# Substitutions in a minibinder against an Acaryochloris Hpt domain

The binder covered a mostly helical surface of an Hpt domain protein from Acaryochloris, where a hydrophobic patch is bordered by acidic side chains and histidines. All structures and binding effects described here were computed, and only experiments could confirm them.

Target: MNSWPSITPISIDRTLLHEYSDGDRNFEQELLHLFVDDTQQHLANLKAAISDQNFDIATREAHHIKGASAHVGAVAMFAIAAEIETLIKQKSTSPSLPLLSQLETAYQDVIGMTEQWDQESTTLS

Starting minibinder: MSKKEKLIRYFLKLAIIYRKVEKRKEKAGPKGAKINQGLLEYIKEVMQEKIEEHEELFGDEPDDDIDLEDEFDAVVN

The target's patch included Y20, F27, L31 and L34, with E19, D22, D24, E30, D37 and D38 along one border or another and H42, H64 and H71 nearby. The binder met it with its first two helices. Each mutant was built on the running best, initially the starting design, and compared with it. Numbered positions always refer to the binder.

## The target's F27 and its surroundings

The first mutant combined K to N at position 20, R to L at 24, I to Y at 35 and L to Y at 39. The lysine and arginine had formed salt bridges with the target's E30 and D24, the isoleucine had touched its Y20, and the leucine its F27, L31 and H71. Computed binding went down sharply, and the binder could not be placed reliably. Lost charge pairs and added bulk were both plausible causes.

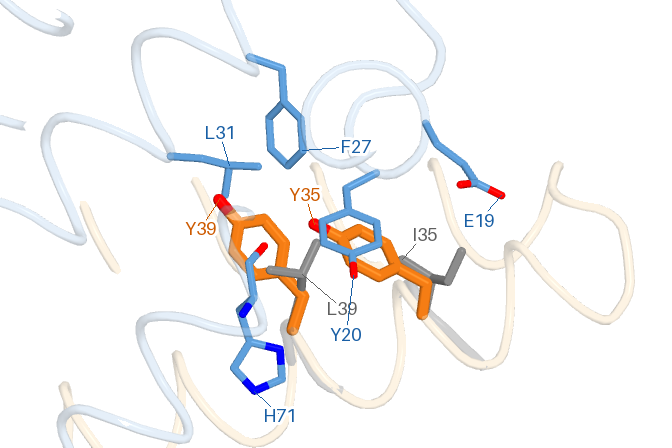
L to Y at position 39 and I to Y at 35, overlaid on the earlier pose near the target's Y20, F27, L31 and H71, with old side chains gray, new ones orange and target residues blue. Throughout, dashed lines are the polar contacts of just the one model drawn; some don't hold up in repeat predictions, and the text doesn't count them.

Next came R to M at position 24 and E to K at 49. Besides its salt bridge, the arginine had touched the target's S21 and F27 and hydrogen-bonded to the S21 backbone; the glutamate had bonded to the target's H42. This mutant scored far below the running best. Methionine kept only the packing, while lysine turned to the target's H64, which lost its bond to the binder's E45. Disrupted polar contacts at either site may have been responsible.

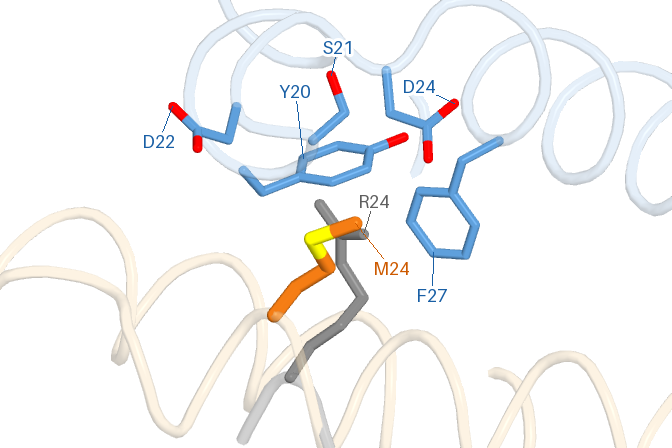
R to M at position 24, beside the target's S21, D24 and F27.

Y to I at position 10, which had rested on the target's D37, was paired with L to S at 39, over the hydrophobic patch. By the model, binding became much less likely, and no dependable pose emerged. A small polar serine probably left the patch poorly covered.

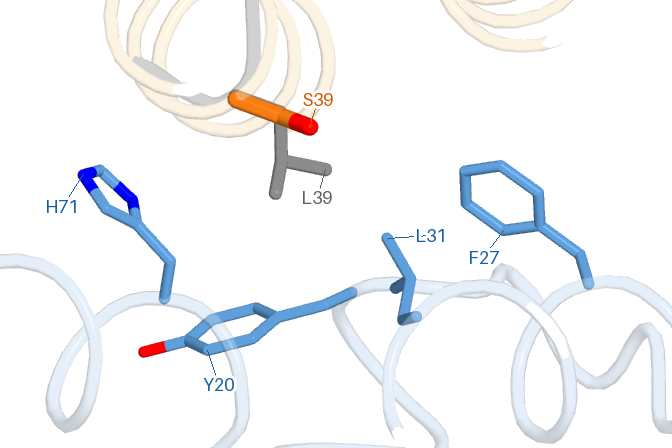
L to S at position 39, overlaid on the earlier pose near the target's F27, L31 and H71.

Another mutant carried V to A at position 21, P to G at 30, K to E at 31 and D to P at 63. The valine had touched the target's F27 and the lysine had paired with its E19; the others had no lasting contact. It scored below the running best. Alanine only grazed F27, and glutamate found no partner. Reversing a charge near E19 was a plausible cost, though backbone flexibility may also have changed.

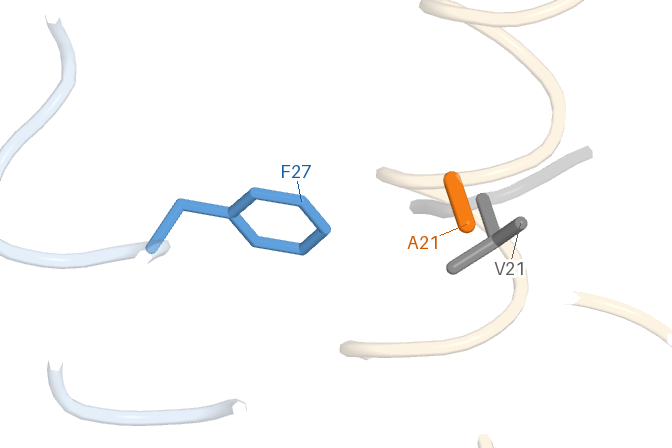
V to A at position 21, next to the target's F27.

R to E at position 24, the partner of the target's D24, came with E to L at 45, which had bonded to and packed against the target's H64. Computed binding fell steeply. The new glutamate sat near the target's D22, where repulsion would be expected, and leucine, unable to hydrogen-bond through its side chain, hardly reached H64.

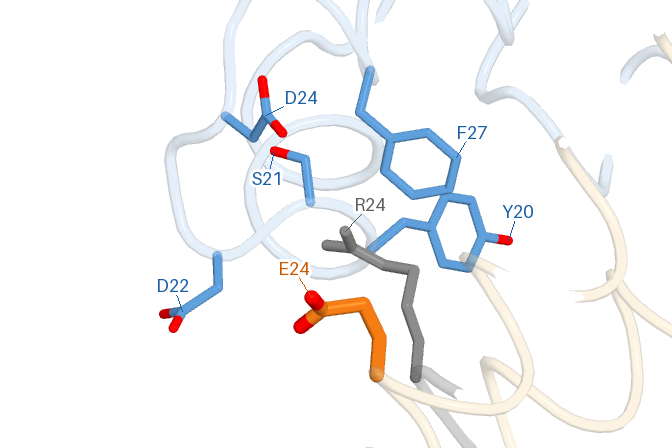
R to E at position 24, near the target's D22 and D24.

Y to L at position 10 and R to T at 24 again replaced the residues facing the target's D37 and D24. The mutant was less likely to bind, by the model. Leucine made no stable contact, while threonine touched the target's Y20 and bonded to its backbone. That bond apparently did not offset the contacts given up.

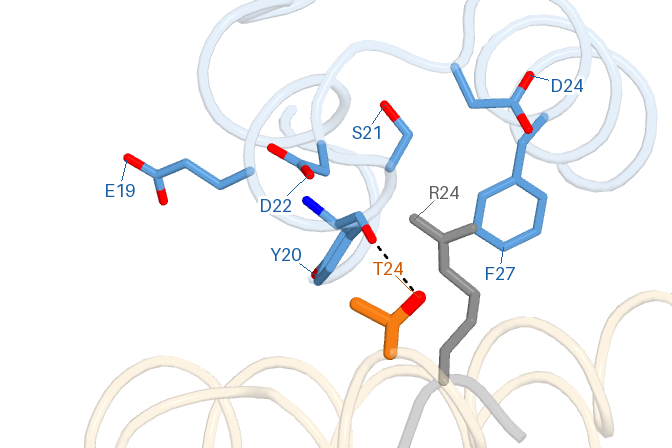
R to T at position 24, near the target's Y20, S21 and D24.

## The patch and its polar borders

L to A at position 39 was combined with E to K at 49. The leucine had covered the target's F27, L31 and H71, and the glutamate had bonded to its H42 while lying close to its D38. The mutant scored far below the running best, with no trustworthy pose. Any relief of repulsion from D38 seemed outweighed by lost packing, the lost H42 bond or both.

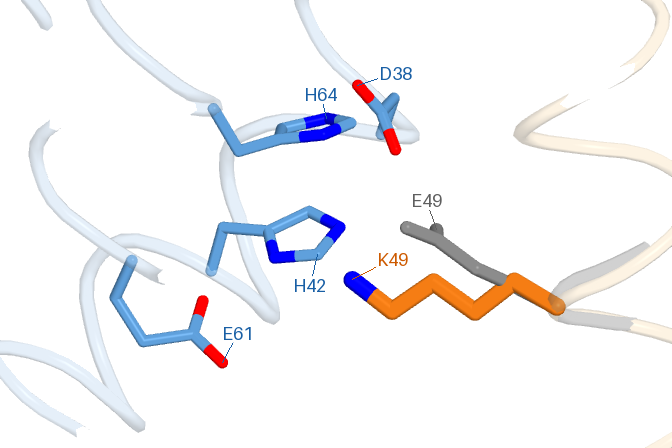
E to K at position 49, overlaid on the earlier pose near the target's D38, H42 and H64.

Y to M at position 10 and K to H at 20 changed the residues that had met the target's D37 and E30, respectively. Computed binding went down. Methionine found no steady partner, and histidine leaned on the target's F27. Being shorter and mostly uncharged, histidine was probably a poor replacement in the salt bridge.

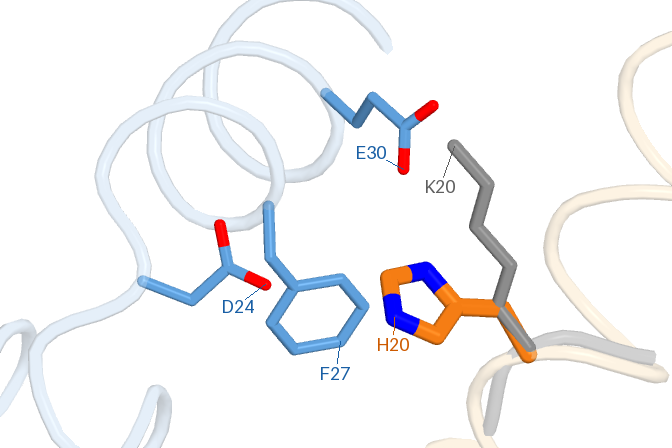
K to H at position 20, near the target's F27 and E30.

The following mutant had Y to H at position 10, R to Y at 24, K to E at 31 and I to T at 43, whose original residues had contacted the target's D37, D24, E19 and L34, respectively. The model rated it much less likely to bind and could not settle on a pose. Losing two positive charges against an acidic border could have contributed, as could a more polar neighbor for L34.

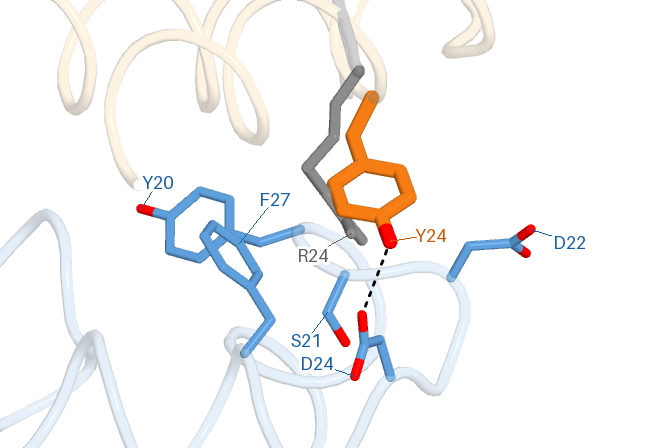
R to Y at position 24, with the target's S21, D24 and F27.

V to T at position 21, N to S at 36, Y to F at 42 and E to T at 49 were tried together. The valine had touched the target's F27, the asparagine had brushed its Y20, and the glutamate had bonded to its H42. The tyrosine had lain against the target's L34, D38, A68 and H71, hydrogen-bonding to D38. Computed binding dropped heavily, leaving the pose uncertain. Phenylalanine lacks the hydroxyl for that bond, although the loss could not be pinned on one substitution.

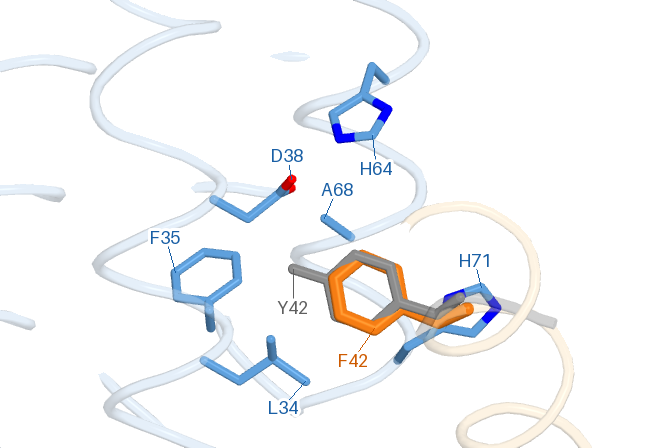
Y to F at position 42, among the target's L34, D38, A68 and H71.

## The target's E19 and Y20, and the histidines

One mutant brought together L to T at position 14, V to A at 21, I to K at 35 and N to L at 36. The leucine had touched the target's L34 and the valine its F27; the isoleucine had rested on its Y20, which the asparagine only brushed. This one scored above the running best and replaced it, so all four substitutions were carried forward.

The new lysine formed a salt bridge with the target's E19, and the new leucine took over Y20, plausibly giving each a suitable partner. Threonine and alanine kept the L34 and F27 contacts. The binder's Y10 gained packing and a backbone hydrogen bond with the target's L34, while the binder's Y42 lost touch with it. Alanine at 21 had also appeared in a lower-scoring mutant, so its own effect remained unclear.

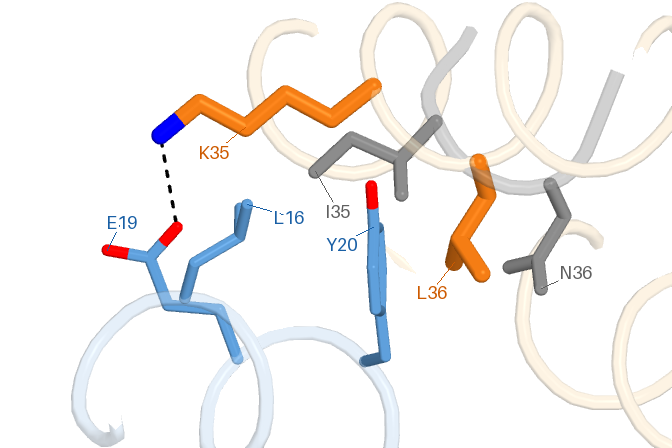
I to K at position 35 and N to L at 36, beside the target's E19 and Y20.

E to K at position 45, which had bonded to the target's H64, accompanied E to R at 53, which had skimmed its Q41. Computed binding was essentially unchanged, and neither was kept. Lysine also bonded to H64, suggesting that either charge could serve, while arginine made no lasting contact. The binder's K50 gained a salt bridge with the target's D37, but Y10 of the binder lost its hold on the target's L34.

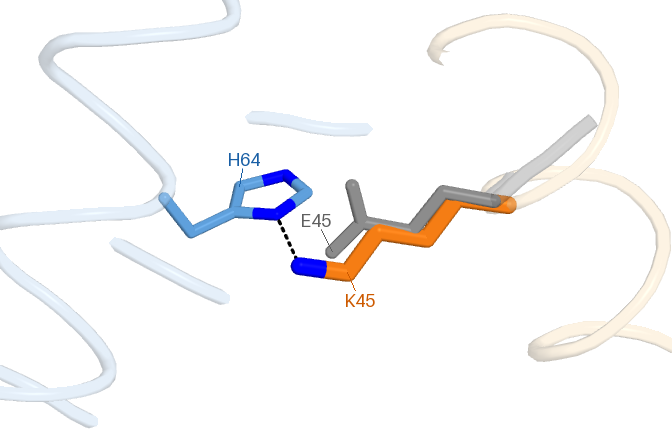
E to K at position 45, next to the target's H64.

A to L at position 21, R to L at 24, L to E at 36 and L to R at 39 followed. The alanine had touched the target's F27, the arginine had paired with its D24, and both leucines had met its Y20, with 39 also reaching L31. By the model, this mutant was far less likely to bind. The new leucines both touched F27, glutamate stayed on Y20, and arginine bonded to the backbone of the target's L16, L17 and H71. Those bonds may not have repaid the cost of putting charges on a hydrophobic surface.

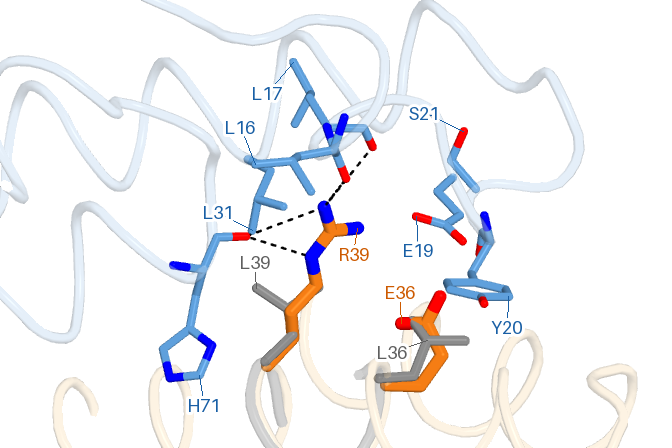
L to R at position 39 and L to E at 36, near the target's L16, L17, Y20 and H71.

R to N at position 24 was paired with G to V at 32. The arginine had still held the target's S21, D24 and F27, whereas the glycine had no regular contact. Computed binding went up, and this mutant became the running best, with both substitutions retained.

Asparagine bonded to the backbone of the target's Y20, and valine packed on its E19. The binder's I17, L39 and Y42 gained contacts with the target's F27, H71 and V72, respectively, suggesting a closer fit. Valine might also have steadied the helix relative to glycine. Threonine at 24 had made a similar bond in a lower-scoring mutant, so that bond alone did not explain the gain.

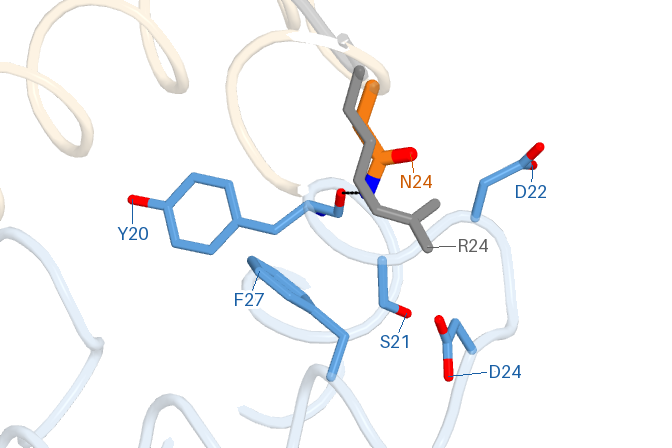
R to N at position 24, near the target's Y20, S21 and D24.

## The binder's periphery

K to A at position 6 and K to R at 23 altered first-helix residues with no sustained target contact. The mutant scored about level with the running best and was not kept. Neither new side chain engaged the target, which probably explained the indifference.

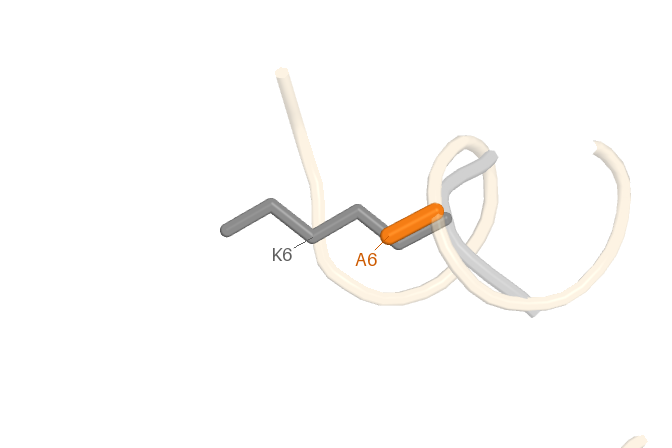
K to A at position 6, with no target residue close enough to draw.

D to G at position 60, in a loop, and V to A at 75, in the third helix, also replaced residues without steady contacts. Binding was about as likely as before, by the model, and the running best stood. Both new residues remained outside the interface.

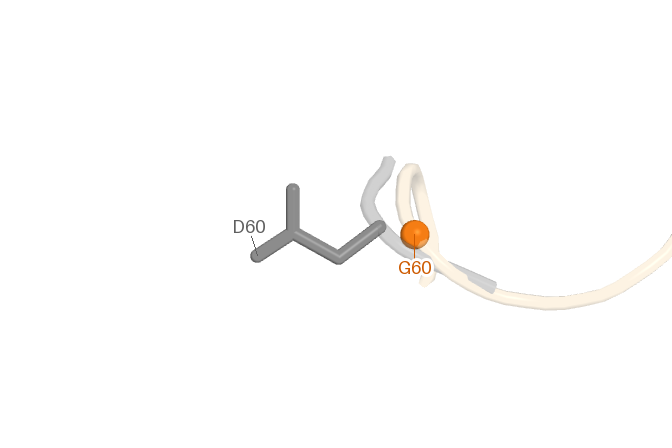
D to G at position 60, with no target residue near enough to show.

## The target's L34 and the second helix's contacts

T to L at position 14 and K to I at 35 restored the starting residues where threonine had touched the target's L34 and lysine had paired with its E19. Computed binding went down. Leucine still met L34, and isoleucine packed on the target's E19 and Y20 without a salt bridge. The binder's Y10 and L39 lost their packing on the target's L34 and H71, respectively. The reversal supported threonine and lysine as a pair without separating their contributions.

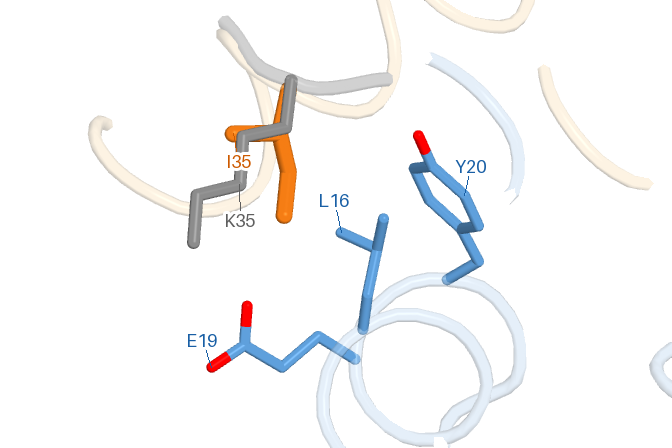
K to I at position 35, beside the target's E19 and Y20.

V to I at position 32, L to F at 39, E to N at 45 and E to L at 49 made up the next mutant. The valine had touched the target's E19, the leucine its Y20, L31 and H71, and the glutamates had bonded to its H64 and H42. It scored far below the running best. Isoleucine and asparagine preserved their contacts, but leucine lost the H42 bond. Phenylalanine additionally reached the target's V72, while the binder's A21, Y42 and I43 lost packing, hinting that the larger ring disturbed the fit.

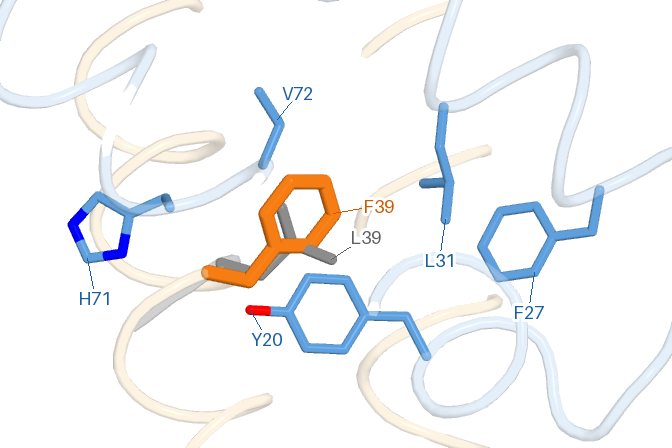
L to F at position 39, among the target's Y20, L31, H71 and V72.

T to L at position 14 was then combined with K to H at 27, V to N at 32 and V to H at 46. The threonine had touched the target's L34, the lysine had grazed its D22, and the valines had met its E19 (position 32) and its L34 and D38 (position 46). Computed binding fell a long way. The new residues kept those contacts except at 27, but the binder's Y10 lost its backbone bond, and its L39 and Y42 lost the target's H71 and V72. A bulky, polar histidine against L34 may have shifted the second helix.

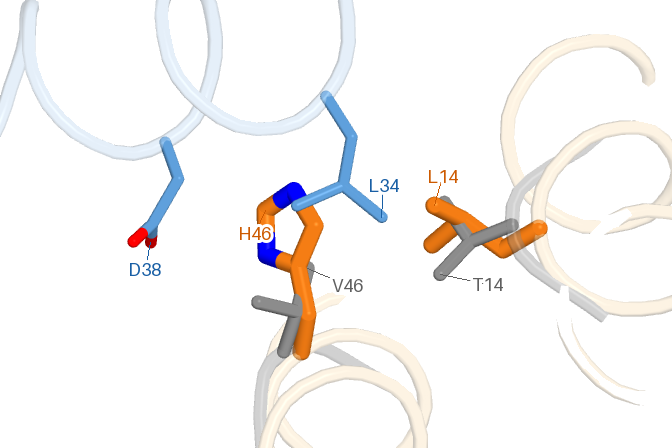
V to H at position 46 and T to L at 14, near the target's L34 and D38.

## The interface as a whole

The best design overall was the mutant that added N24 and V32 to the binder's T14, A21, K35 and L36. It scored far above the starting design in predicted binding, and its interface was modelled with confidence.

Final minibinder: MSKKEKLIRYFLKTAIIYRKAEKNKEKAGPKVAKKLQGLLEYIKEVMQEKIEEHEELFGDEPDDDIDLEDEFDAVVN

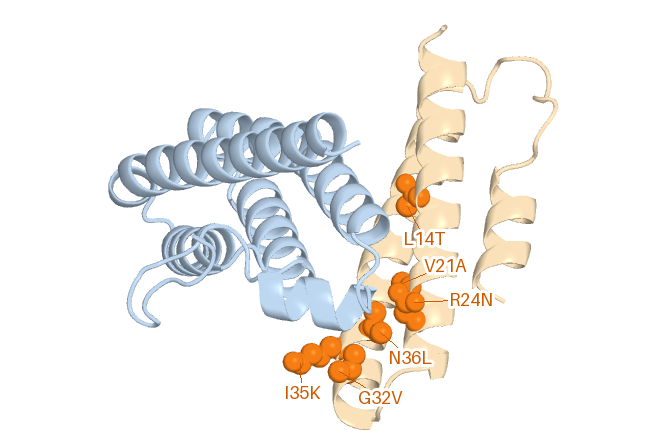
The whole final complex, with the target pale blue, the binder pale orange and side chains that differ from the start as orange spheres.

The predictions favored moderately sized side chains over the hydrophobic patch: the binder's L39 on the target's Y20, L31 and H71, its L36 on Y20, its I17 and A21 on F27, and its T14, I43 and V46 around L34. Two binder tyrosines combined packing with hydrogen bonds, Y10 to the backbone of the target's L34 and Y42 to its D38.

Around the border, the model favored lysines at positions 20 and 35 for the target's E30 and E19, valine at 32 against E19, and asparagine at 24 for the backbone of the target's Y20. Glutamate at 49 suited the target's H42 despite the nearby D38, while position 45 could bond to the target's H64 through either glutamate or lysine.

The predictions argued against smaller, aromatic or charged replacements for the binder's L39, against replacing its Y10, Y42 or E49, and against acidic residues at positions 24 and 31, facing the target's acidic border. Every mutant changed several residues, so these preferences were inferences from combinations, best supported at positions 10, 39 and 49, where different replacements repeatedly accompanied lower computed binding.